# Recognition of HI_0804 by a nanobody

The target is the uncharacterized protein HI_0804 from Haemophilus influenzae.

Target sequence: MFTLPYYLPQNLNKCIISESKTLEKNSLIYAQGEKPKEFYFLKQGLVGLYHSLENGKETLTRLYHANEYFGFRTIFSETSYHCSAKVLMEADIVRIFPGNHANFIANNPDFSCYLMKQLSNELLMQNTE

Starting nanobody (VHH), numbered sequentially along the chain: QVQLVESGGGLVQPGGSLRLSCAASGFTFSRYNFYWVRQPPGKGLEWVSGIYARNGKKIYADSVEGRFTIIRDNDKKMVYLQMTSLKTEDTAVYYCAKGSSPYGGGDLEYEGQGTQVTVSS

The predicted pose of the binder on its target:
Amino acid sequence: MFTLPYYLPQNLNKCIISESKTLEKNSLIYAQGEKPKEFYFLKQGLVGLYHSLENGKETLTRLYHANEYFGFRTIFSETSYHCSAKVLMEADIVRIFPGNHANFIANNPDFSCYLMKQLSNELLMQNTE
Amino acid sequence: QVQLVESGGGLVQPGGSLRLSCAASGFTFSRYNFYWVRQPPGKGLEWVSGIYARNGKKIYADSVEGRFTIIRDNDKKMVYLQMTSLKTEDTAVYYCAKGSSPYGGGDLEYEGQGTQVTVSS
Repeated sequence: MFTLPYYLPQNLNKCIISESKTLEKNSLIYAQGEKPKEFYFLKQGLVGLYHSLENGKETLTRLYHANEYFGFRTIFSETSYHCSAKVLMEADIVRIFPGNHANFIANNPDFSCYLMKQLSNELLMQNTE
Repeated sequence: QVQLVESGGGLVQPGGSLRLSCAASGFTFSRYNFYWVRQPPGKGLEWVSGIYARNGKKIYADSVEGRFTIIRDNDKKMVYLQMTSLKTEDTAVYYCAKGSSPYGGGDLEYEGQGTQVTVSS
């Protein structure tokens, strides 16, 4: 994992970055089916991703911990969210609005490499035992 | 293949104690975060606790903090949930879940059938 100083939200270029906002547990950050326009940095707390099935049951599929980015899987693929993001422990969250994706990537090459590594690791969980 | 097998559930009275176990196999145990997640009757999954692989840090939902302790034993490849001061609200099927990414965030992997905990007079 890269050092925190290189990938803190305030070090990102060519994007709009919100002030930190505290969200109470059970707050909905984004809903399954919505179109992404931003991604997030979790400063503190715990966020869970829930997938709602056609029968109405929800499955908790993924967790994000402090100092992780989330919501970036769909924004750069330009698809709707596949899961809802909910606060599981009171969370401090920063919203990041990248605008034009090519411009954002061109102006944040080290961060973009960091995200590609994270996505690759998620796909390549096949460093199997 | 990855296996997680939960056990140790049962019927207890309010104020009682139980220790849940999760036996893991089929992967490099020490690299992954582990979590307990529960499903109360008629409700969705609720996160209970987690333990980090990198530094052993333990995290808890507010509703169980001070009453439950998550424990990892890398030598035995076991995760435990020591529960005390149980309440009727703790009634649920409890699942052991593994994070899919070494040392970090990832998909939650559920491989077991869970273990039923029932707290009632």

All structures and binding effects described here are computed estimates that await experimental confirmation.

## 1. L108S

Binder L108, in the CDR3 loop, rests against target strand residues L60, T61 and L63 and shares a backbone hydrogen bond with T61. The L108S variant is predicted to bind far worse, and the starting design remains the current lead. The mutant cannot be placed reliably on the target. Serine is probably too small and polar to cover the two target leucines.

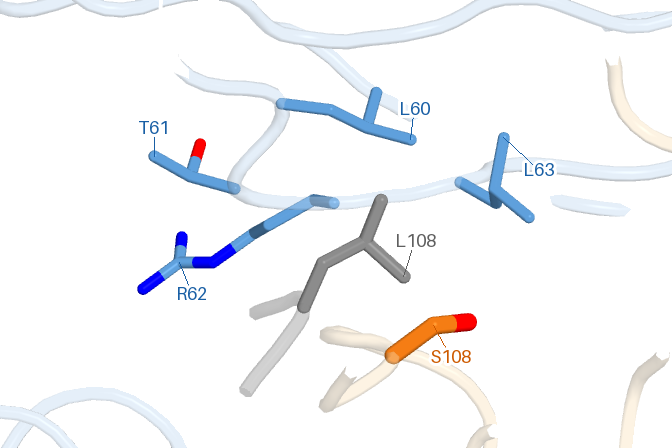
L108S near target L60, T61, R62 and L63, with the old side chain gray, the new one orange and target residues blue. Each close-up shows one of several predicted models, with close polar atoms joined by dashes; the text goes by what most predictions agree on, which may be fewer bonds.

## 2. D107R

Next along CDR3, binder D107 forms a salt bridge with target R62. The prediction places D107R far above the current lead, and the mutation is carried forward. Arginine lies against target R62 and Q126 and forms a salt bridge with helix residue E122, while binder L108 also gains contact with R62. The longer reach and added packing apparently outweigh the cost of bringing two positive charges together.

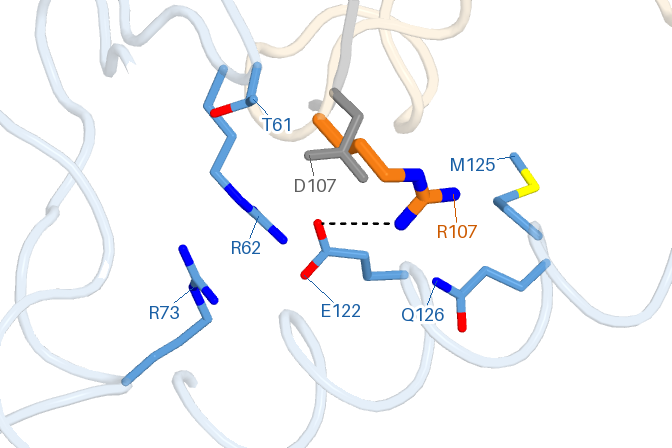
D107R with target R62, E122, M125 and Q126.

## 3. G104R + Y110L

In CDR3, binder G104 only grazes target H65 and E68, and binder Y110 hydrogen-bonds to the backbone of target L60. What follows from G104R + Y110L is a slight predicted enhancement of binding, and both mutations join the current lead.

R104 hydrogen-bonds to target helix residues Y114 and Q118, whereas L110 makes no lasting contact. The binder's framework backbone gains hydrogen bonds to target K57, T59 and L60 and loses one to E58. Reaching the helix may explain the gain, but this variant cannot separate the two mutations.

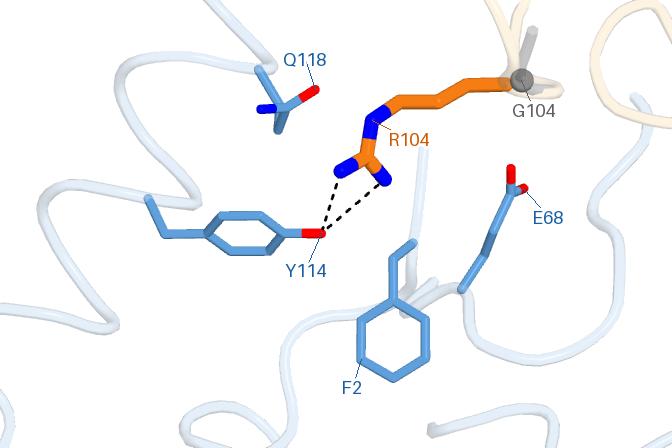
G104R with target F2, E68, Y114 and Q118.

## 4. G106V

Binder G106 pairs with target L63 through a backbone hydrogen bond. Predicted affinity for G106V is severely compromised, so glycine stays. Valine keeps the bond and adds packing against L63, but binder R104 loses its hydrogen bond to target Q118, and binder R107 its packing against R62. A branched side chain here may distort the surrounding loop.

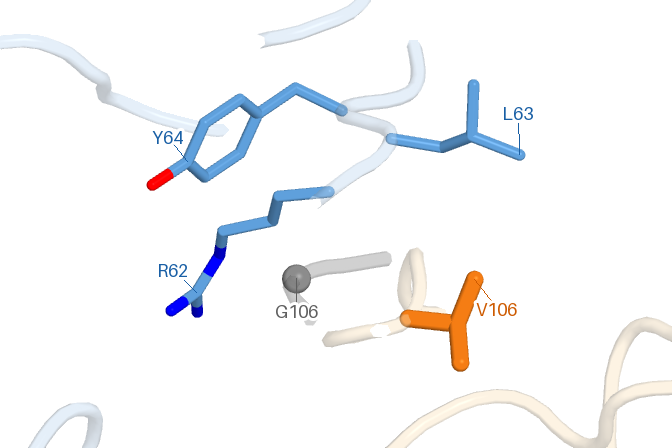
G106V with target R62, L63 and Y64.

## 5. R104K

Binder R104 hydrogen-bonds to target Y114 and Q118 and leans on the latter. In the model, R104K leaves the binder about as sticky as before, and arginine is retained. Lysine keeps the bond to Y114 and contacts target E68 in place of Q118, which suggests that arginine's particular hydrogen-bonding pattern is dispensable.

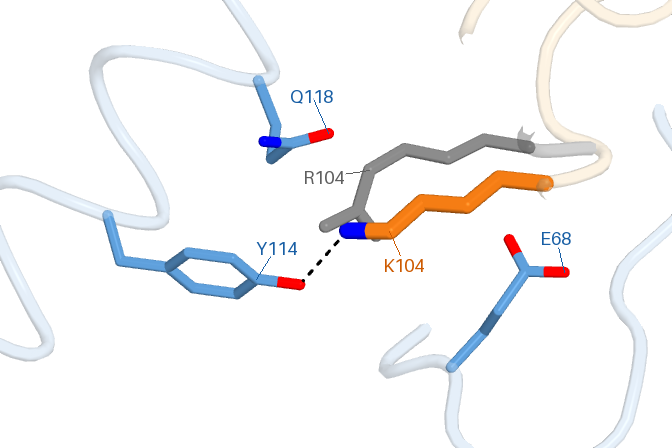
R104K with target E68, Y114 and Q118.

## 6. I59W

Binder I59, on the strand leaving the CDR2 loop, sits against target L46 and M89. The I59W variant is predicted to perform worse than the current lead and is set aside. Tryptophan keeps both contacts and adds target G45, but binder Y52 loses a hydrogen bond to target H65. The bulky ring may fit this hydrophobic patch less comfortably than isoleucine.

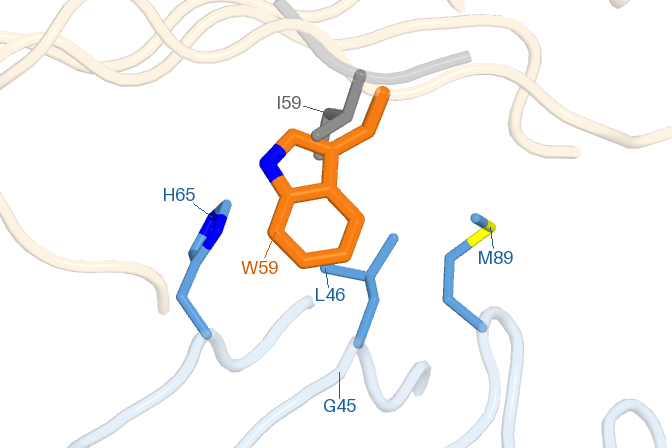
I59W with target G45, L46, H65 and M89.

## 7. R54L

Binder R54, in CDR2, makes only glancing contact with target F2. The R54L variant is predicted to bind much as the current lead does and is not adopted. Leucine settles against F2, but a hydrophobic contact with this terminal loop seems to be worth little.

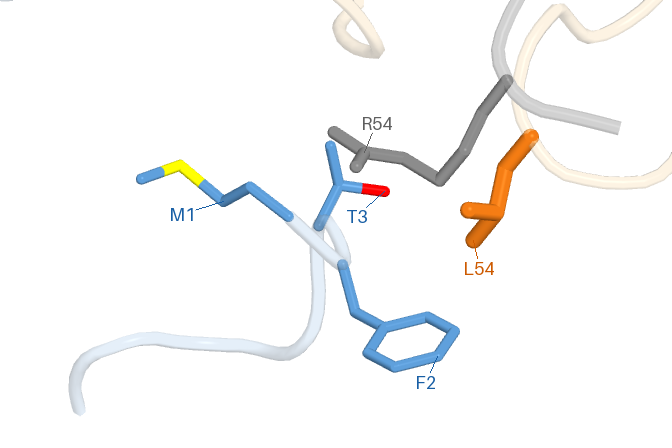
R54L with target M1, F2 and T3.

## 8. Y52F

Binder Y52, also in CDR2, lies against target loop residue H65 and hydrogen-bonds to it. The calculation puts Y52F level with the current lead, which stays unchanged. Phenylalanine preserves the packing without the hydrogen bond, so the tyrosine hydroxyl appears to contribute little.

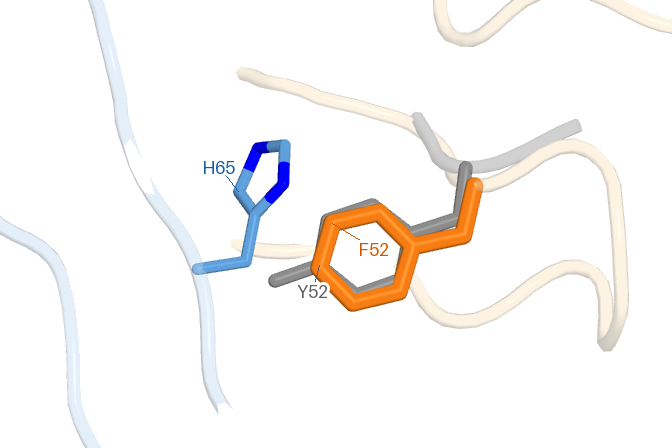
Y52F with target H65.

## 9. G105H

The backbone of binder G105, in CDR3, hydrogen-bonds to target E68. When the binder is changed by G105H, the expected result is a large impairment of binding, and glycine is kept. No dependable bound arrangement emerges. The loop may lack room for a side chain here, or may need backbone angles that glycine adopts most easily.

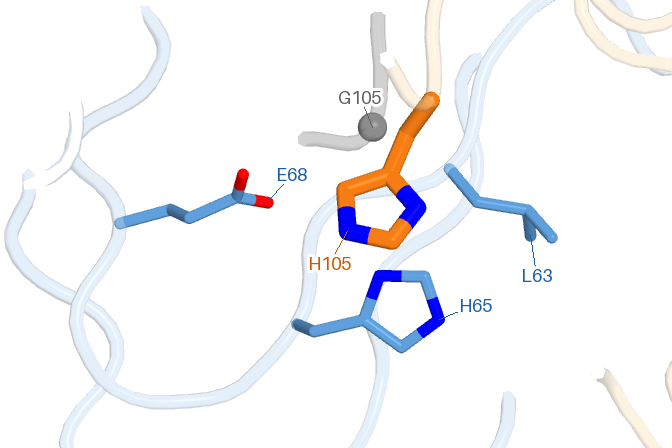
G105H with target L63, H65 and E68.

## 10. G106E

Binder G106 holds target L63 by a main-chain hydrogen bond. Computed affinity for G106E is reduced, and the mutation is dropped. Glutamate retains that bond and adds one to target H65, but the binder shifts, and its Y35 no longer rests on H65. As with valine, a local gain seems to come at the expense of the wider fit.

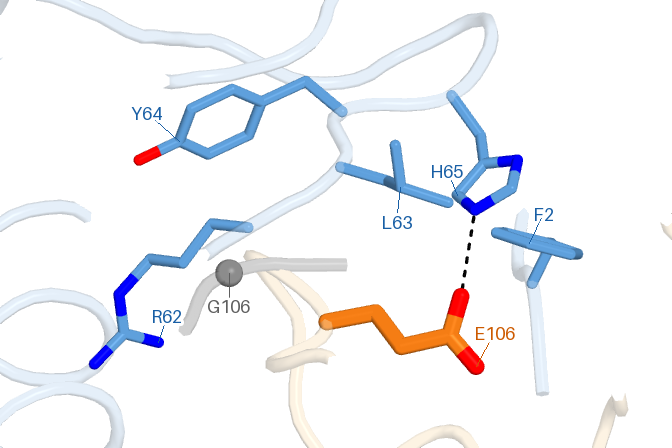
G106E with target R62, L63, Y64 and H65.

## 11. R104L

Binder R104 presents a charged, hydrogen-bonding tip to target Y114 and Q118. R104L is modelled as making the binder neither more nor less sticky, so arginine remains. Leucine lies against target E68 and Q118 without hydrogen-bonding to either. Together with the lysine result, this suggests that occupying the space matters more than carrying a charge.

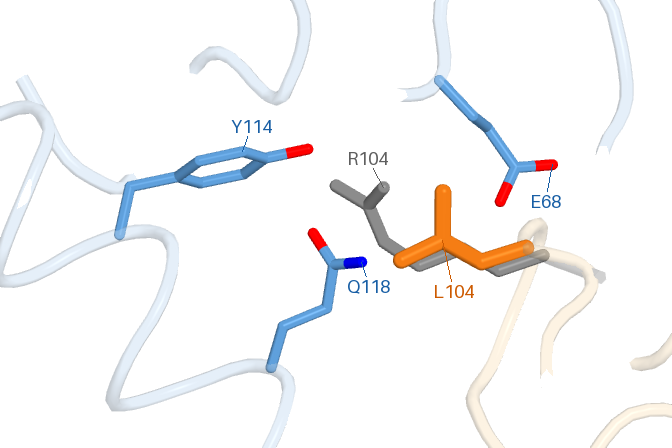
R104L with target E68, Y114 and Q118.

## 12. Y103L + L108I

In CDR3, binder Y103 just brushes target E68, while binder L108 covers target L60, T61 and L63. The Y103L + L108I variant is expected to perform far worse than the current lead, and neither mutation is kept. The model finds no trustworthy placement for it. Isoleucine branches close to the backbone and could disturb the pairing with T61, consistent with the sensitivity seen for L108S, but Y103L may share or bear the blame.

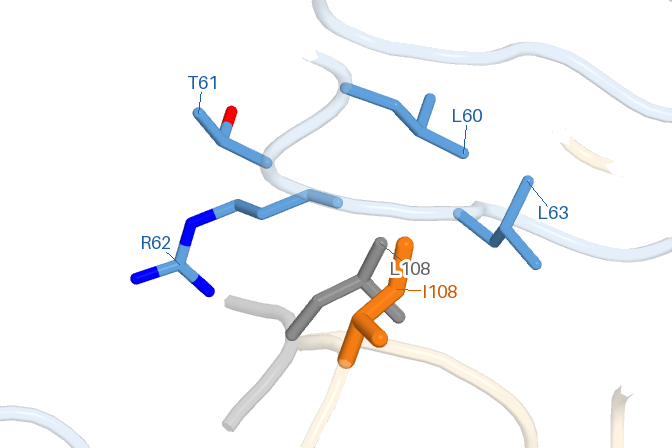
L108I with target L60, T61, R62 and L63.

## 13. Y52I

Binder Y52 meets target H65 through both packing and a hydrogen bond. The Y52I variant is predicted to bind slightly better and becomes the current lead. Isoleucine still touches H65, and binder W47 gains contact with target L63, while binder R107 loses contact with Q126. A compact aliphatic group may fit a little better here. The W47 contact alone cannot explain the gain, since it also appears with Y52F.

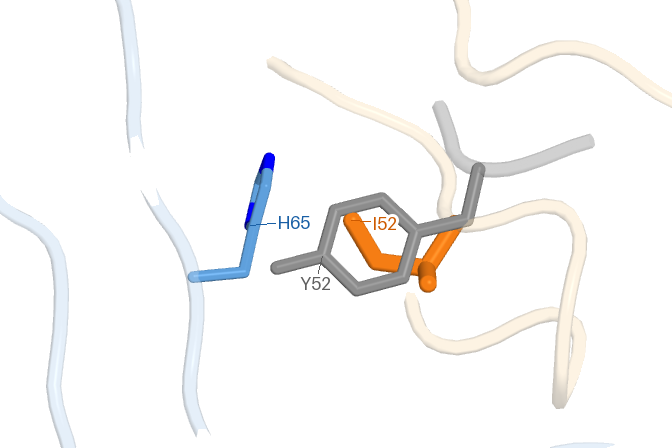
Y52I with target H65.

## 14. R104G

In the current lead, binder R104 lies along target Y114 and Q118. The prediction ranks the reversion R104G below the current lead, so arginine stays. Glycine loses both helix contacts and scarcely reaches target E68. This single mutation supports the inference that a sizeable side chain at 104 is useful, whether arginine, lysine or leucine.

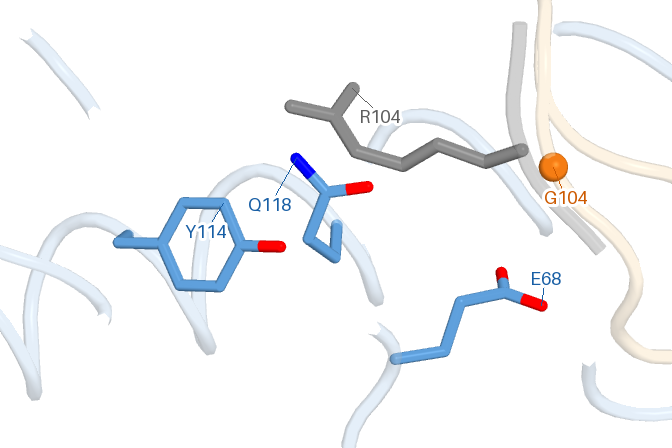
R104G with target E68, Y114 and Q118.

## 15. R107H

Binder R107 now has target R62 as its only steady partner. The change R107H brings a predicted impairment of binding and is not carried forward. Histidine also rests against R62, so the direct contacts do not explain the difference. Its shorter, mostly neutral side chain may be less suited to a site near the acidic target E122.

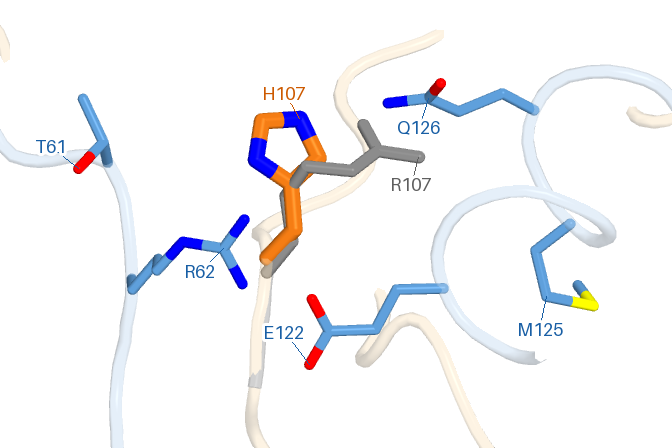
R107H with target R62, E122, M125 and Q126.

## 16. R107Y

Binder R107 lays a long, flexible side chain against target R62. Modelled affinity for R107Y is weakened, and the current lead stands. Tyrosine touches both R62 and target Q126, so packing alone seems insufficient. Arginine's charge or flexibility may matter, although its earlier salt bridge to target E122 is not a steady feature of the current lead.

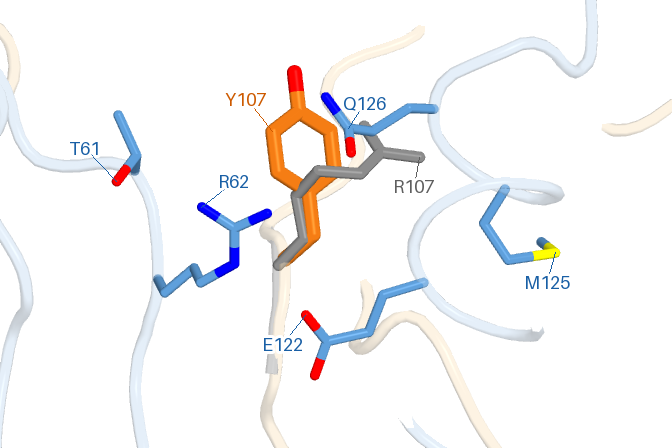
R107Y with target R62, E122, M125 and Q126.

## 17. R54G

Binder R54 now skims target M1 and T3. R54G is predicted to leave the binder's stickiness essentially unchanged and is not adopted. Glycine has no persistent partner, while binder R104 picks up contacts with the target's N-terminus. With arginine, leucine and glycine all faring alike, position 54 appears peripheral.

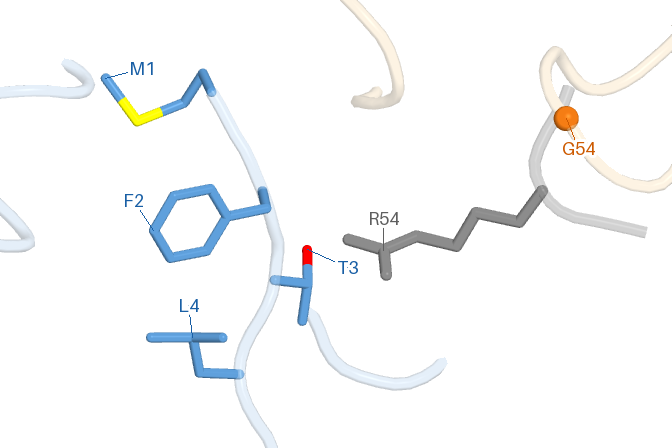
R54G with target M1, F2, T3 and L4.

## 18. E109F

Binder E109, late in CDR3, makes marginal contact with target helix residue M125. The E109F variant is computed to perform on par with the current lead, and glutamate is retained. Phenylalanine nestles against M125, while binder W47 loses contact with target L63. These changes may offset each other, or both may be minor.

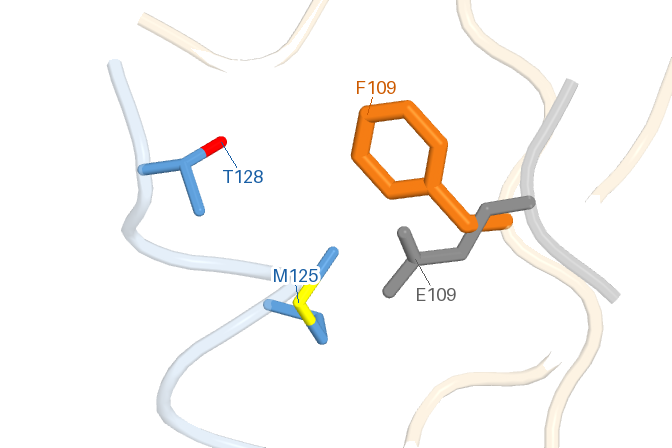
E109F with target M125 and T128.

## 19. R107D

Binder R107 sits against target R62 despite their like charges. The reversion R107D is predicted to bind far worse, and arginine is kept. Aspartate restores the salt bridge with R62, but binder W47, I52 and I59 lose contact with target L63, H65 and L46, respectively. The short acidic side chain may form its ion pair at the cost of packing elsewhere, and may also be repelled by target E122.

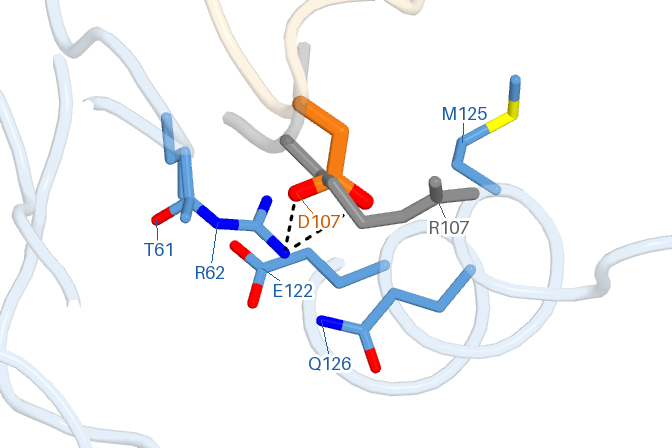
R107D with target R62, E122, M125 and Q126.

## The final design and the target's preferences

The best design overall carries Y52I + G104R + D107R + Y110L. It is predicted to bind far better than the starting nanobody, and its interface is modelled with confidence.

Final sequence: QVQLVESGGGLVQPGGSLRLSCAASGFTFSRYNFYWVRQPPGKGLEWVSGIIARNGKKIYADSVEGRFTIIRDNDKKMVYLQMTSLKTEDTAVYYCAKGSSPYRGGRLELEGQGTQVTVSS

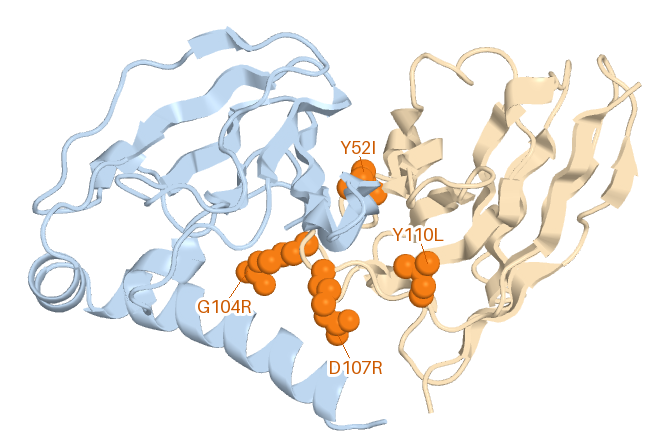
The final complex, with the target pale blue, the binder pale orange and the side chains that differ from the start as orange spheres.

The predictions favor a CDR3 whose backbone pairs with the target strand, with binder G106 bonded to target L63, L108 to T61, and G105 to nearby E68. They favor glycine at 105 and 106 and leucine at 108. Arginine at 107, lying against target R62, gives the only large predicted gain and outperforms aspartate, histidine and tyrosine. Position 104 benefits from a sizeable side chain reaching toward target Y114 and Q118, with charge optional.

Outside CDR3, binder W47 and I59 cover the hydrophobic patch around target L46 and M89, where isoleucine is preferred to tryptophan at 59. Binder Y35 and I52 meet target H65, with isoleucine slightly preferred at 52. The backbone bonds of binder L45 and the salt bridge from binder D62 to target K25 complete the modelled interface, although these residues, like Y35 and W47, are untested.

The predictions argue against adding side chains at 105 or 106, putting a small polar residue at 108, or choosing aspartate at 107 for the sake of a salt bridge. Extra hydrophobic contact from 54 or 109 is tolerated but brings no predicted benefit.